# Mutational analysis of a nanobody designed against a NIPSNAP protein

An arginine in a loop between a helix and a strand marked the chosen site on the target, a NIPSNAP protein. In the starting model it lay against CDR2 and CDR3 of the binder, a 118-residue nanobody. All structures were computed, and every judgment of binding came from a prediction of the interface rather than a measurement.

Target sequence: MQDRLRRWGLTAATLTAAALFTIPTSATERATMIEQLRIYEIFESNKDAFHARFRDHAARIMKTYGFDIAAMWEAKTKDRTEFVYVLRWPDEATMRESWARFMQDAEWSRIKDSSAAEHGRMVGAIEERVMQRTSYSP

Starting nanobody: QVQLVESGGGLVQAGGSLRLSCVVSGSISSIRSMGWYRQAPGKQRELVAAISSSGITNYVDSVKGRFTISKDNAKKTVYLQMNSLKPEDTADYFCNLDDDRNPYGQVWGQGTQVTVSS

Here is the predicted structure of the unmutated complex.
Amino acid sequence: MQDRLRRWGLTAATLTAAALFTIPTSATERATMIEQLRIYEIFESNKDAFHARFRDHAARIMKTYGFDIAAMWEAKTKDRTEFVYVLRWPDEATMRESWARFMQDAEWSRIKDSSAAEHGRMVGAIEERVMQRTSYSP
Amino acid sequence: QVQLVESGGGLVQAGGSLRLSCVVSGSISSIRSMGWYRQAPGKQRELVAAISSSGITNYVDSVKGRFTISKDNAKKTVYLQMNSLKPEDTADYFCNLDDDRNPYGQVWGQGTQVTVSS
């Protein structure tokens, strides 16, 4: 509570009227937004099919549910191959609601069924971090 | 809603066998695949074996020919038969379902420890 008031950067002893009419700062707006890190285990034997499905279908359908994908990467560790992406959300309630609707989308469900029948399982373990951007982040 | 209970872990000598079981409570009609994952100390959780609703199986290379995944839909159970166990198979083993009703797509069990002594 006190840290948000201090982080506004307004001159001290601002008059009571100024407190009522201060323009919200970028730091306050960023403090309410969240980012969602997703790390998928993917497999060398069928990762081309995974990438095609995500590129051509998942990303497009996600967008219709308000998903905002900041970036997507493939990474390799000594133990596995990963697909990594970050989503931006205005708040956690929106994140949860949008995920629930996306996961029940009929087109996405059909695409998952057909790809599983043809290629088997393409996504293994999923790791997630729901994160709040720091005030000094770009 | 859907819950997973693993069993069958324990201490076993190298070269031995164990059979893990995962019992699913609730409906399995929305499940696309079921699988076994493991996590050893200091490592990330990795897929060990998976079986799709159509019966297609996947295995990590290190267990091919030694481990077999199977399912019994009537018992709502997925099994992992682990033969020719090695010390490097020591890990917590977790059952997992890919379930469309979960907004993040996966449901996890609590895990069962497998320890393979040399």
């Amino acid at each position: 509570m006190q840290d948000r008031l201090r982080r506004w950067g307004l001159t001290a002893a601002t008059l009571t009227a100024a407190a009522l009419f201060t323009i919200p700062t970028s730091a306050t707006e960023r403090a309410t937004m969240i980012e969602q890190l997703r790390i998928y285990e993917i497999f060398e034997s069928n990762k081309d099919a995974f990438h095609a499905r995500f590129r051509d279908h998942a990303a497009r359908i996600m967008k219709t549910y308000g998903f905002d994908i900041a970036a997507m990467w493939e990474a390799k560790t000594k133990d596995r191959t990963e697909f990594v992406y970050v989503l931006r959300w205005p708040d956690e309630a929106t994140m949860r609601e949008s995920w629930a609707r996306f996961m029940q989308d009929a087109e996405w469900s059909r695409i998952k069924d057909s790809s599983a029948a043809e290629h088997g399982r393409m996504v293994g373990a999923i790791e997630e971090r729901v994160m709040q951007r720091t005030s000094y982040s770009p | 809603q859907v819950q997973l209970v693993e069993s069958g872990g324990g201490l076993v000598q190298a070269g031995g066998s164990l059979r893990l079981s995962c019992v699913v409570s609730g409906s399995i009609s929305s499940i696309r695949s079921m699988g076994w994952y493991r996590q050893a100390p200091g490592k990330q959780r990795e897929l060990v074996a998976a079986i799709s609703s159509s019966g297609i199986t996947n295995y990590v290379d290190s267990v091919k020919g030694r481990f077999t995944i199977s399912k019994d839909n009537a018992k709502k159970t997925v099994y992992l038969q682990m033969n020719s166990l090695k010390p490097e198979d020591t890990a917590d083993y977790f059952c997992n379902l890919d379930d469309d009703r979960n907004p993040y797509g996966q449901v996890w069990g609590q895990g069962t420890q497998v320890t393979v002594s040399s």

Residues were numbered sequentially along each chain, not by an antibody scheme, making that arginine the target's R121. Each step introduced one nanobody mutation into the reference, the best design up to that point.

## 1. D98G

D98G removed a CDR3 side chain that only grazed the target's R121. Predicted affinity fell, and the starting design remained the reference. The variant could not be placed reliably on the target. The aspartate may have offered a favorable charge near the arginine, or helped shape the loop.

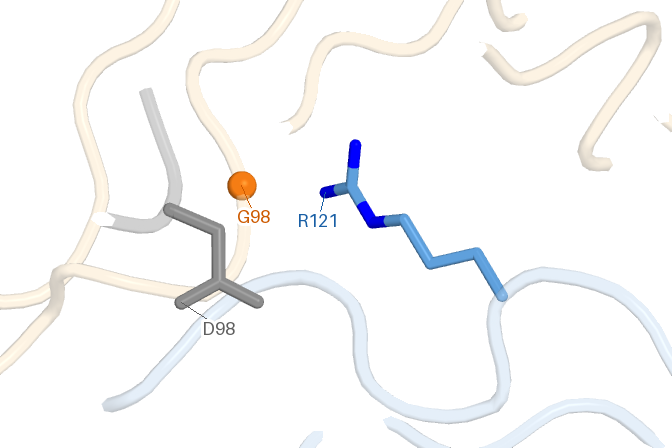
D98G beside target R121, with the old side chain in gray, the new one in orange and target residues in blue. These views use one predicted model apiece and draw its polar contacts as dashes; the text goes by what most predictions agree on, which may be fewer bonds.

## 2. D100Y

D100Y put tyrosine in place of a CDR3 aspartate that formed a salt bridge with the target's K112. The calculation disfavored it, and it was dropped. No dependable pose emerged, plausibly because a neutral ring could not replace the charge pairing.

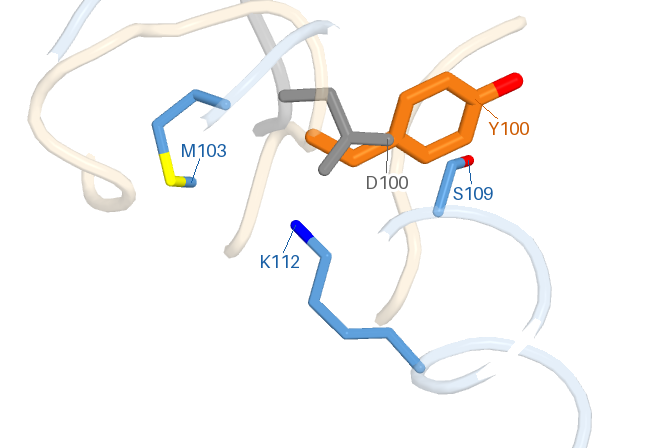
D100Y laid onto the earlier design's pose, with target M103, S109 and K112.

## 3. S52T

S52T added a methyl group to a CDR2 serine that had no consistent target contact. Predicted affinity rose, and this variant became the reference. The threonine rested on the target's G120, where the absence of a side chain probably left room for close packing. Elsewhere, nanobody Y37 gained a hydrogen bond to target E41, while nanobody R32 lost one to target S109.

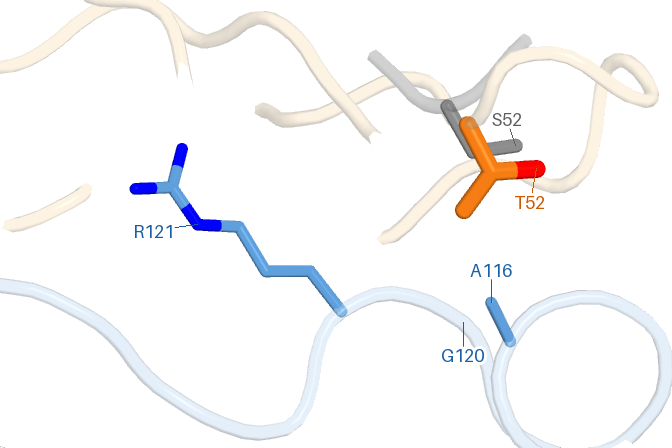
S52T with target A116, G120 and R121.

## 4. P103L

P103L replaced a CDR3 proline that lay against the target's W99 and M103 and hydrogen-bonded through its backbone to R38. The variant was expected to be a weaker binder and was not kept. Leucine contacted target R96, W99 and A100, but not M103 or R38. Proline's rigid ring may have positioned the backbone for its hydrogen bond.

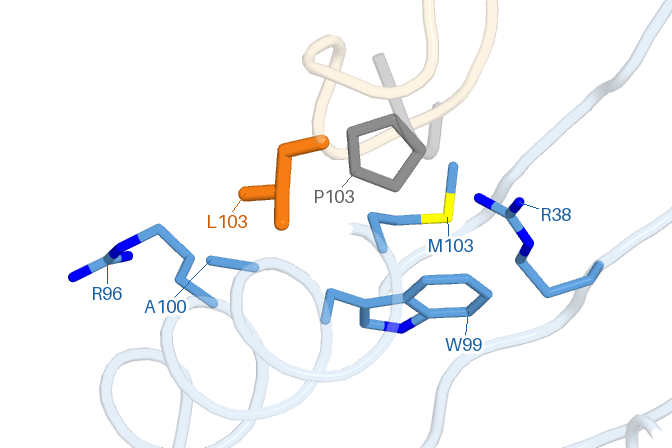
P103L with target R38, R96, W99, A100 and M103.

## 5. Y104P

Y104P substituted proline for the neighboring tyrosine, which leaned on the target's E128. This was predicted to diminish binding, so the reference stood. The new proline merely brushed target R38, M103 and I126, and nanobody P103 lost its bond to R38. A second consecutive proline probably distorted the loop while offering less surface.

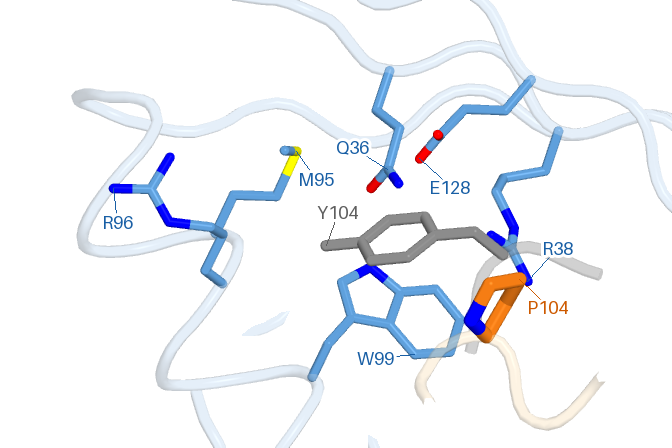
Y104P with target residues including R38, W99 and E128.

## 6. R32D

R32D reversed the charge of a CDR1 arginine that paired with the target's D113 and lay against the like-charged K112. Predicted affinity fell sharply, and the mutation was discarded. The model gave no trustworthy pose. Keeping the salt bridge to D113 apparently mattered more than relieving repulsion from K112.

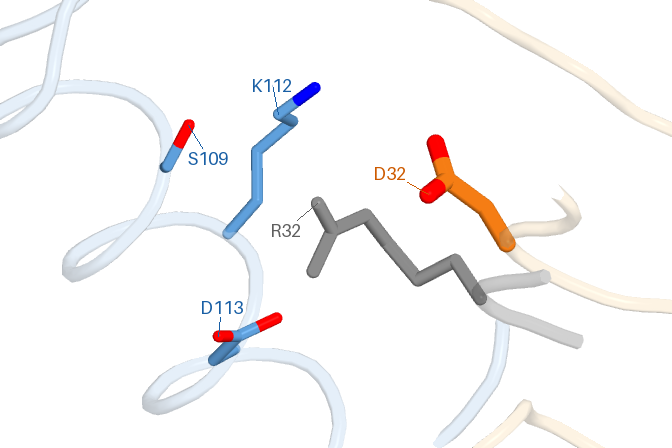
R32D with target S109, K112 and D113.

## 7. P103E

P103E placed glutamate where proline met the target's R38, W99 and M103. It was disfavored by the calculation and set aside. The pose shifted, the glutamate found no lasting partner, and nanobody Y37 lost its hydrogen bonds to target E41 and A125. As with leucine, lost rigidity was a plausible cause, here compounded by a charge facing nonpolar residues.

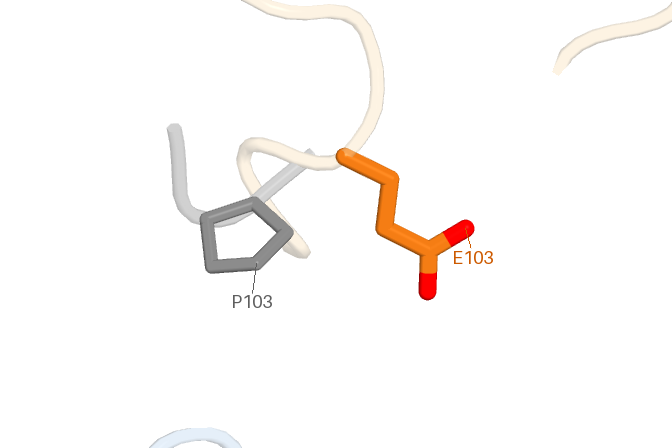
P103E with the old binder laid onto the new pose and no target residue close enough to draw.

## 8. A50Q

A50Q enlarged a CDR2 alanine that sat against the target's R121. The variant was expected to be a much weaker binder and was not retained. Glutamine hydrogen-bonded to the backbone of target A116 and R121, but the nanobody moved, breaking its Y37 bonds to target E41 and A125 and its L47 contact with target F43. The original pose apparently had no room for a longer side chain.

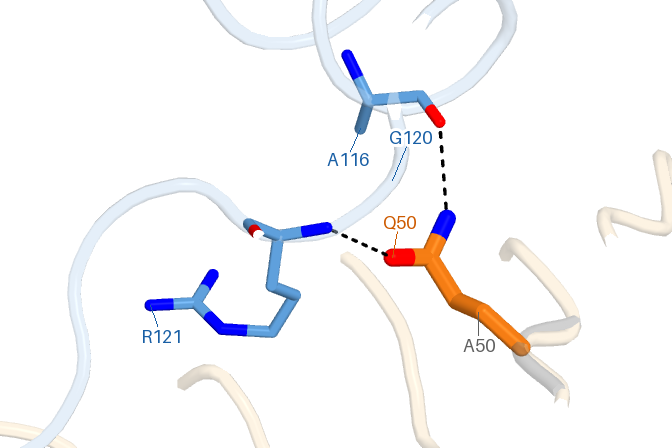
A50Q with target A116, G120 and R121, the old binder laid onto the new pose.

## 9. A50E

A50E gave the same alanine's position a negative charge next to the target's R121. Predicted affinity fell steeply, leaving the reference unchanged. No credible pose was found despite the complementary charges. Together with the glutamine result, this suggested that size was the limit here.

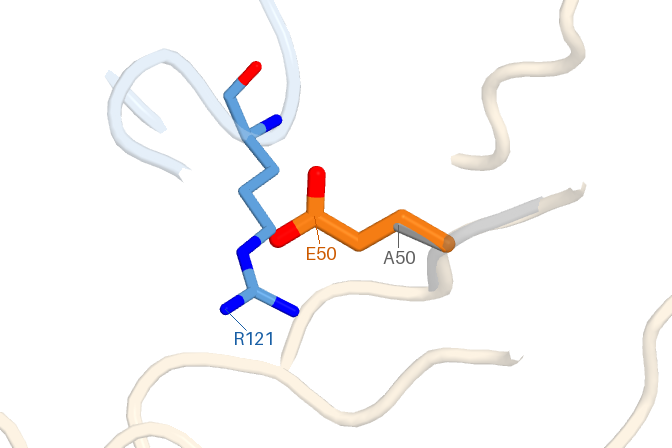
A50E laid onto the earlier design's pose, with target R121.

## 10. I56V

I56V trimmed one carbon from a CDR2 isoleucine touching the target's A117 and G120. The calculation favored it, making S52T/I56V the reference. Valine kept the same partners, so the contacts did not explain the gain. A compact side chain may simply have fitted these small residues better.

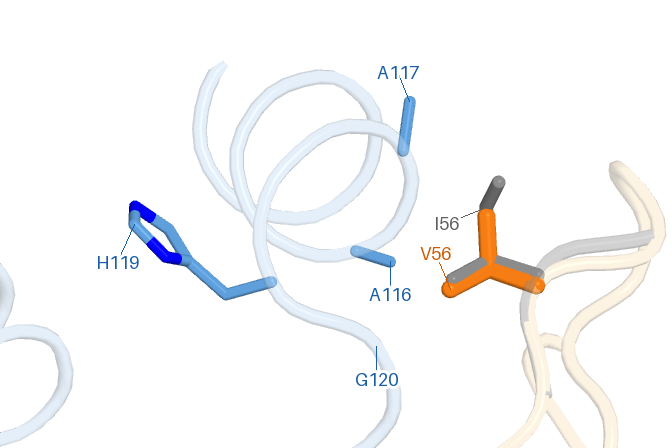
I56V with target A116, A117, H119 and G120.

## 11. R101F

R101F exchanged a CDR3 arginine, in only marginal contact with the target's M103 and Q104, for phenylalanine. This was predicted to boost binding greatly, and it was carried forward into the reference.

The ring entered a pocket formed by target Y40, F50, F54, A58, M62, F102, W108 and V123. Burial in this aromatic, nonpolar cavity, which would poorly suit a charged arginine, most likely drove the gain. The surrounding loop also resettled: nanobody D98 lay against target R121, D99 engaged target M103 and K112, and D100 traded its salt bridge with target K112 for one with R53. Nanobody Y104 left target E128.

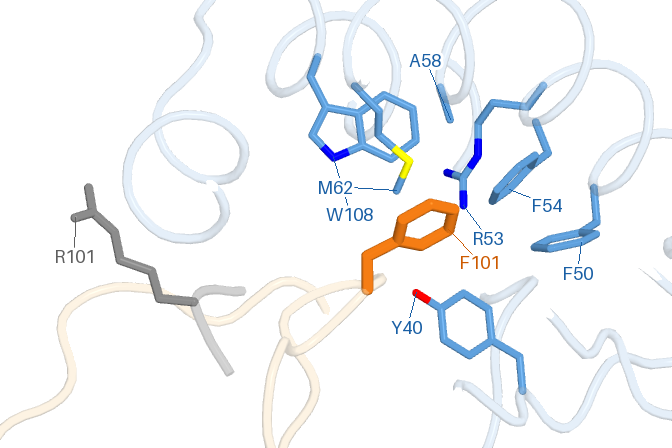
R101F with target Y40, F50, R53, F54, A58, M62 and W108, the old binder laid onto the new pose.

## 12. D100K

D100K reversed the charge of the aspartate that now paired with the target's R53 and also touched and hydrogen-bonded to K112. The mutation was strongly disfavored by the calculation and was dropped. The pose changed, and lysine only skimmed target K112 and D113. Like the tyrosine result, this pointed to a need for an acid near these basic residues, which probably repelled lysine.

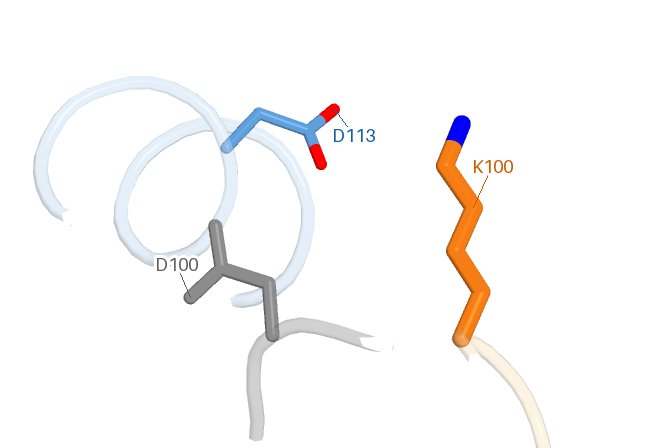
D100K with target D113, the old binder laid onto the new pose.

## 13. R32Y

R32Y introduced an aromatic ring in place of the arginine that touched the target's K112 and paired with D113. A much weaker binder was expected, and the arginine stayed. The complex could not be modelled with confidence. Neither tyrosine nor aspartate could form a salt bridge with D113, the likely common cause.

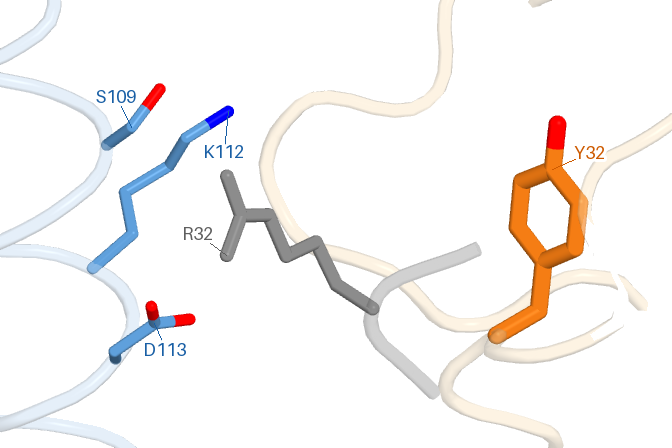
R32Y laid onto the earlier design's pose, with target S109, K112 and D113.

## 14. Q106H

Q106H altered a CDR3 glutamine that hydrogen-bonded to the backbone of the target's G124 and I126 and lay along A125 and I126. Predicted affinity fell substantially, so the reference was kept. Histidine retained the packing and bonded to I126, but not to G124, and nanobody Y37 lost its bonds to target E41 and A125. Glutamine's flexible amide probably matched this strand's backbone better than a rigid ring.

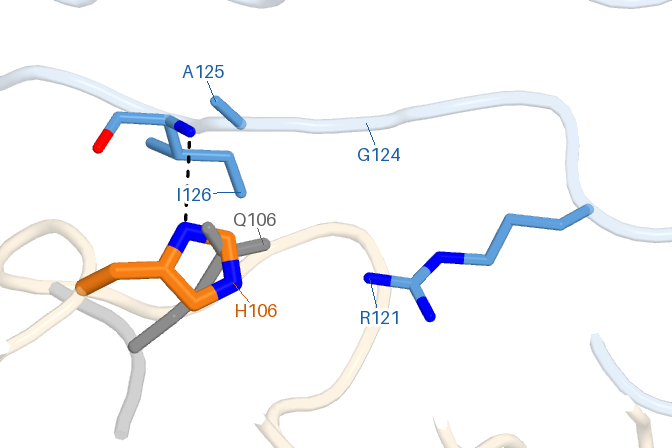
Q106H with target R121, G124, A125 and I126.

## 15. G105N

G105N added a side chain to a CDR3 glycine with no regular target contact. It was predicted to diminish binding markedly and was discarded. Asparagine found no stable partner either, yet nanobody D98 and D99 lost contacts with target R121, M103 and K112. The effect seemed indirect, perhaps because the loop's conformation relied on glycine's backbone freedom.

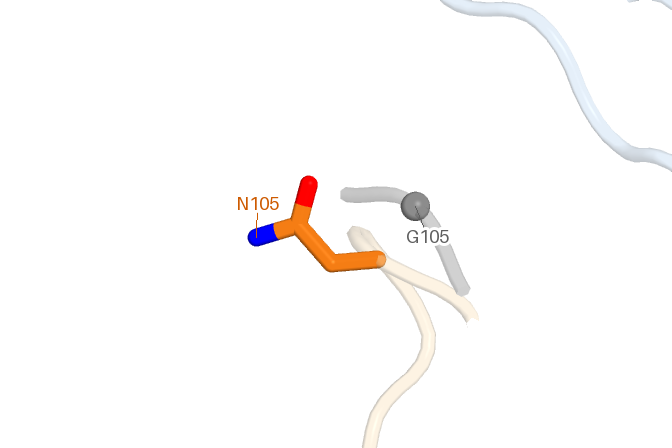
G105N, with no target residue close enough to draw.

## 16. V56M

V56M lengthened the CDR2 residue resting on the target's A117 and G120. The calculation strongly disfavored it, and valine was retained. Methionine reached target E118, H119 and G120 but left A117. Since valine had also outranked isoleucine, this spot appeared to prefer a short, branched side chain.

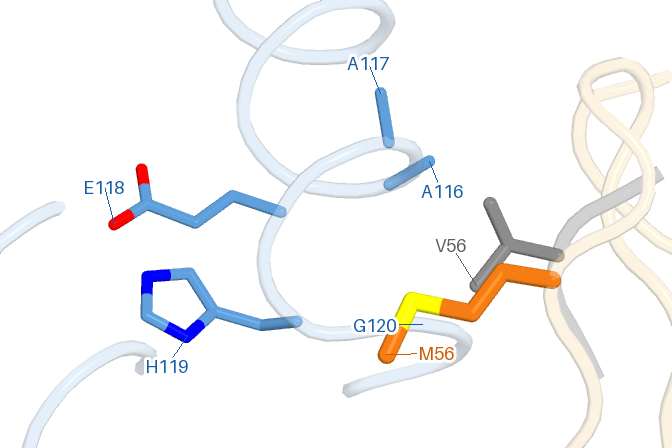
V56M with target A116, A117, E118, H119 and G120.

## 17. D99M

D99M replaced a CDR3 aspartate that touched the target's M103 and hydrogen-bonded through its backbone to K112. Predicted affinity fell by a wide margin, and the reference did not change. Methionine made only faint contact with either residue, and nanobody Q106 lost a bond to the backbone of target I126. The short, acidic side chain may have helped hold the loop near K112.

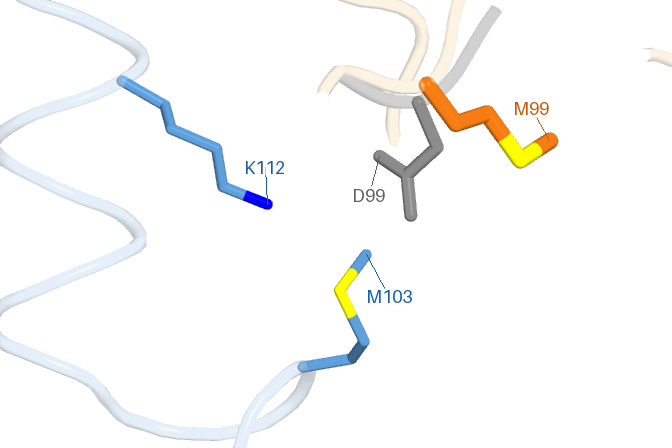
D99M with target M103 and K112.

## 18. D98Q

D98Q put a longer, neutral amide in place of the aspartate now lying against the target's R121. The variant was expected to be a weaker binder and was not adopted. Glutamine kept that contact and added hydrogen bonds to the backbone of target V123 and G124, but nanobody D99 lost its M103 contact and its backbone bond to K112 on the target. As with glycine, removing the charge near R121 or disturbing the loop could have been responsible.

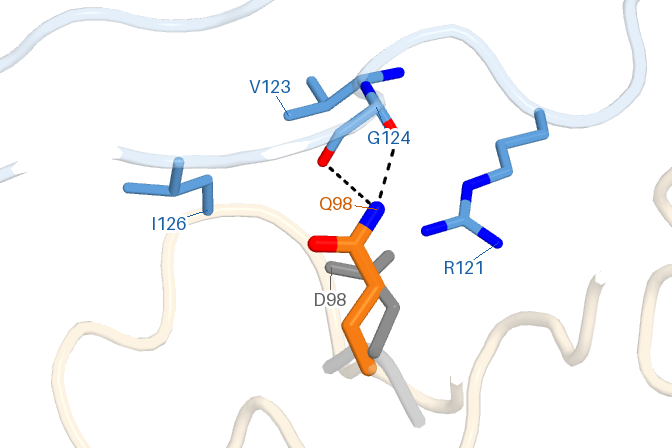
D98Q with target R121, V123, G124 and I126.

## Final design and the target's preferences

The best design was S52T/I56V/R101F. It had a confidently modelled interface and a predicted affinity far above that of the starting nanobody.

Final nanobody: QVQLVESGGGLVQAGGSLRLSCVVSGSISSIRSMGWYRQAPGKQRELVAAITSSGVTNYVDSVKGRFTISKDNAKKTVYLQMNSLKPEDTADYFCNLDDDFNPYGQVWGQGTQVTVSS

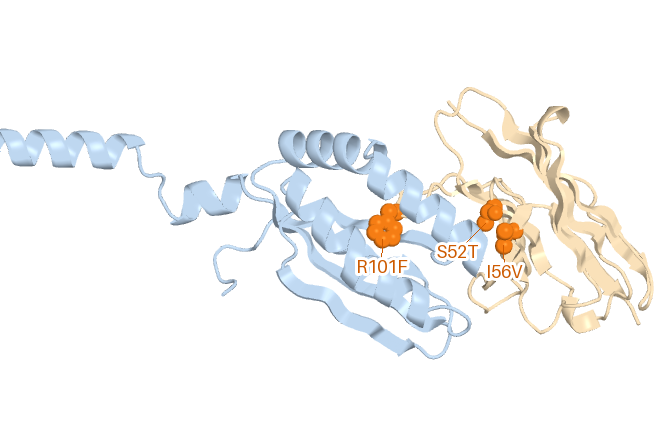
The final complex, with the target in pale blue, the nanobody in pale orange and the side chains that differ from the start as orange spheres.

The predictions favored, above all, an aromatic anchor at nanobody position 101, where phenylalanine filled the pocket lined by target Y40, F50, F54, F102 and W108. Around it they favored aspartates at 98, 99 and 100, near target R121, K112 and R53, and arginine at 32 to pair with target D113.

Against the target's A116–R121 stretch, compact nanobody side chains were preferred: alanine at 50, threonine at 52 and valine at 56. In CDR3, the calculation favored keeping P103 and Y104, both against target W99, along with G105 and with Q106, which bonded to the backbone of target G124 and I126. Framework Y37 and L47, never mutated, completed the interface at target E41, A125 and F43.

The changes to avoid, according to the predictions, were long side chains at 50 or 56, loss or reversal of the charges at 32 and 98–100, and substitutions likely to reshape CDR3. New hydrogen bonds, as with A50Q and D98Q, did not raise predicted affinity when existing contacts were lost along the way.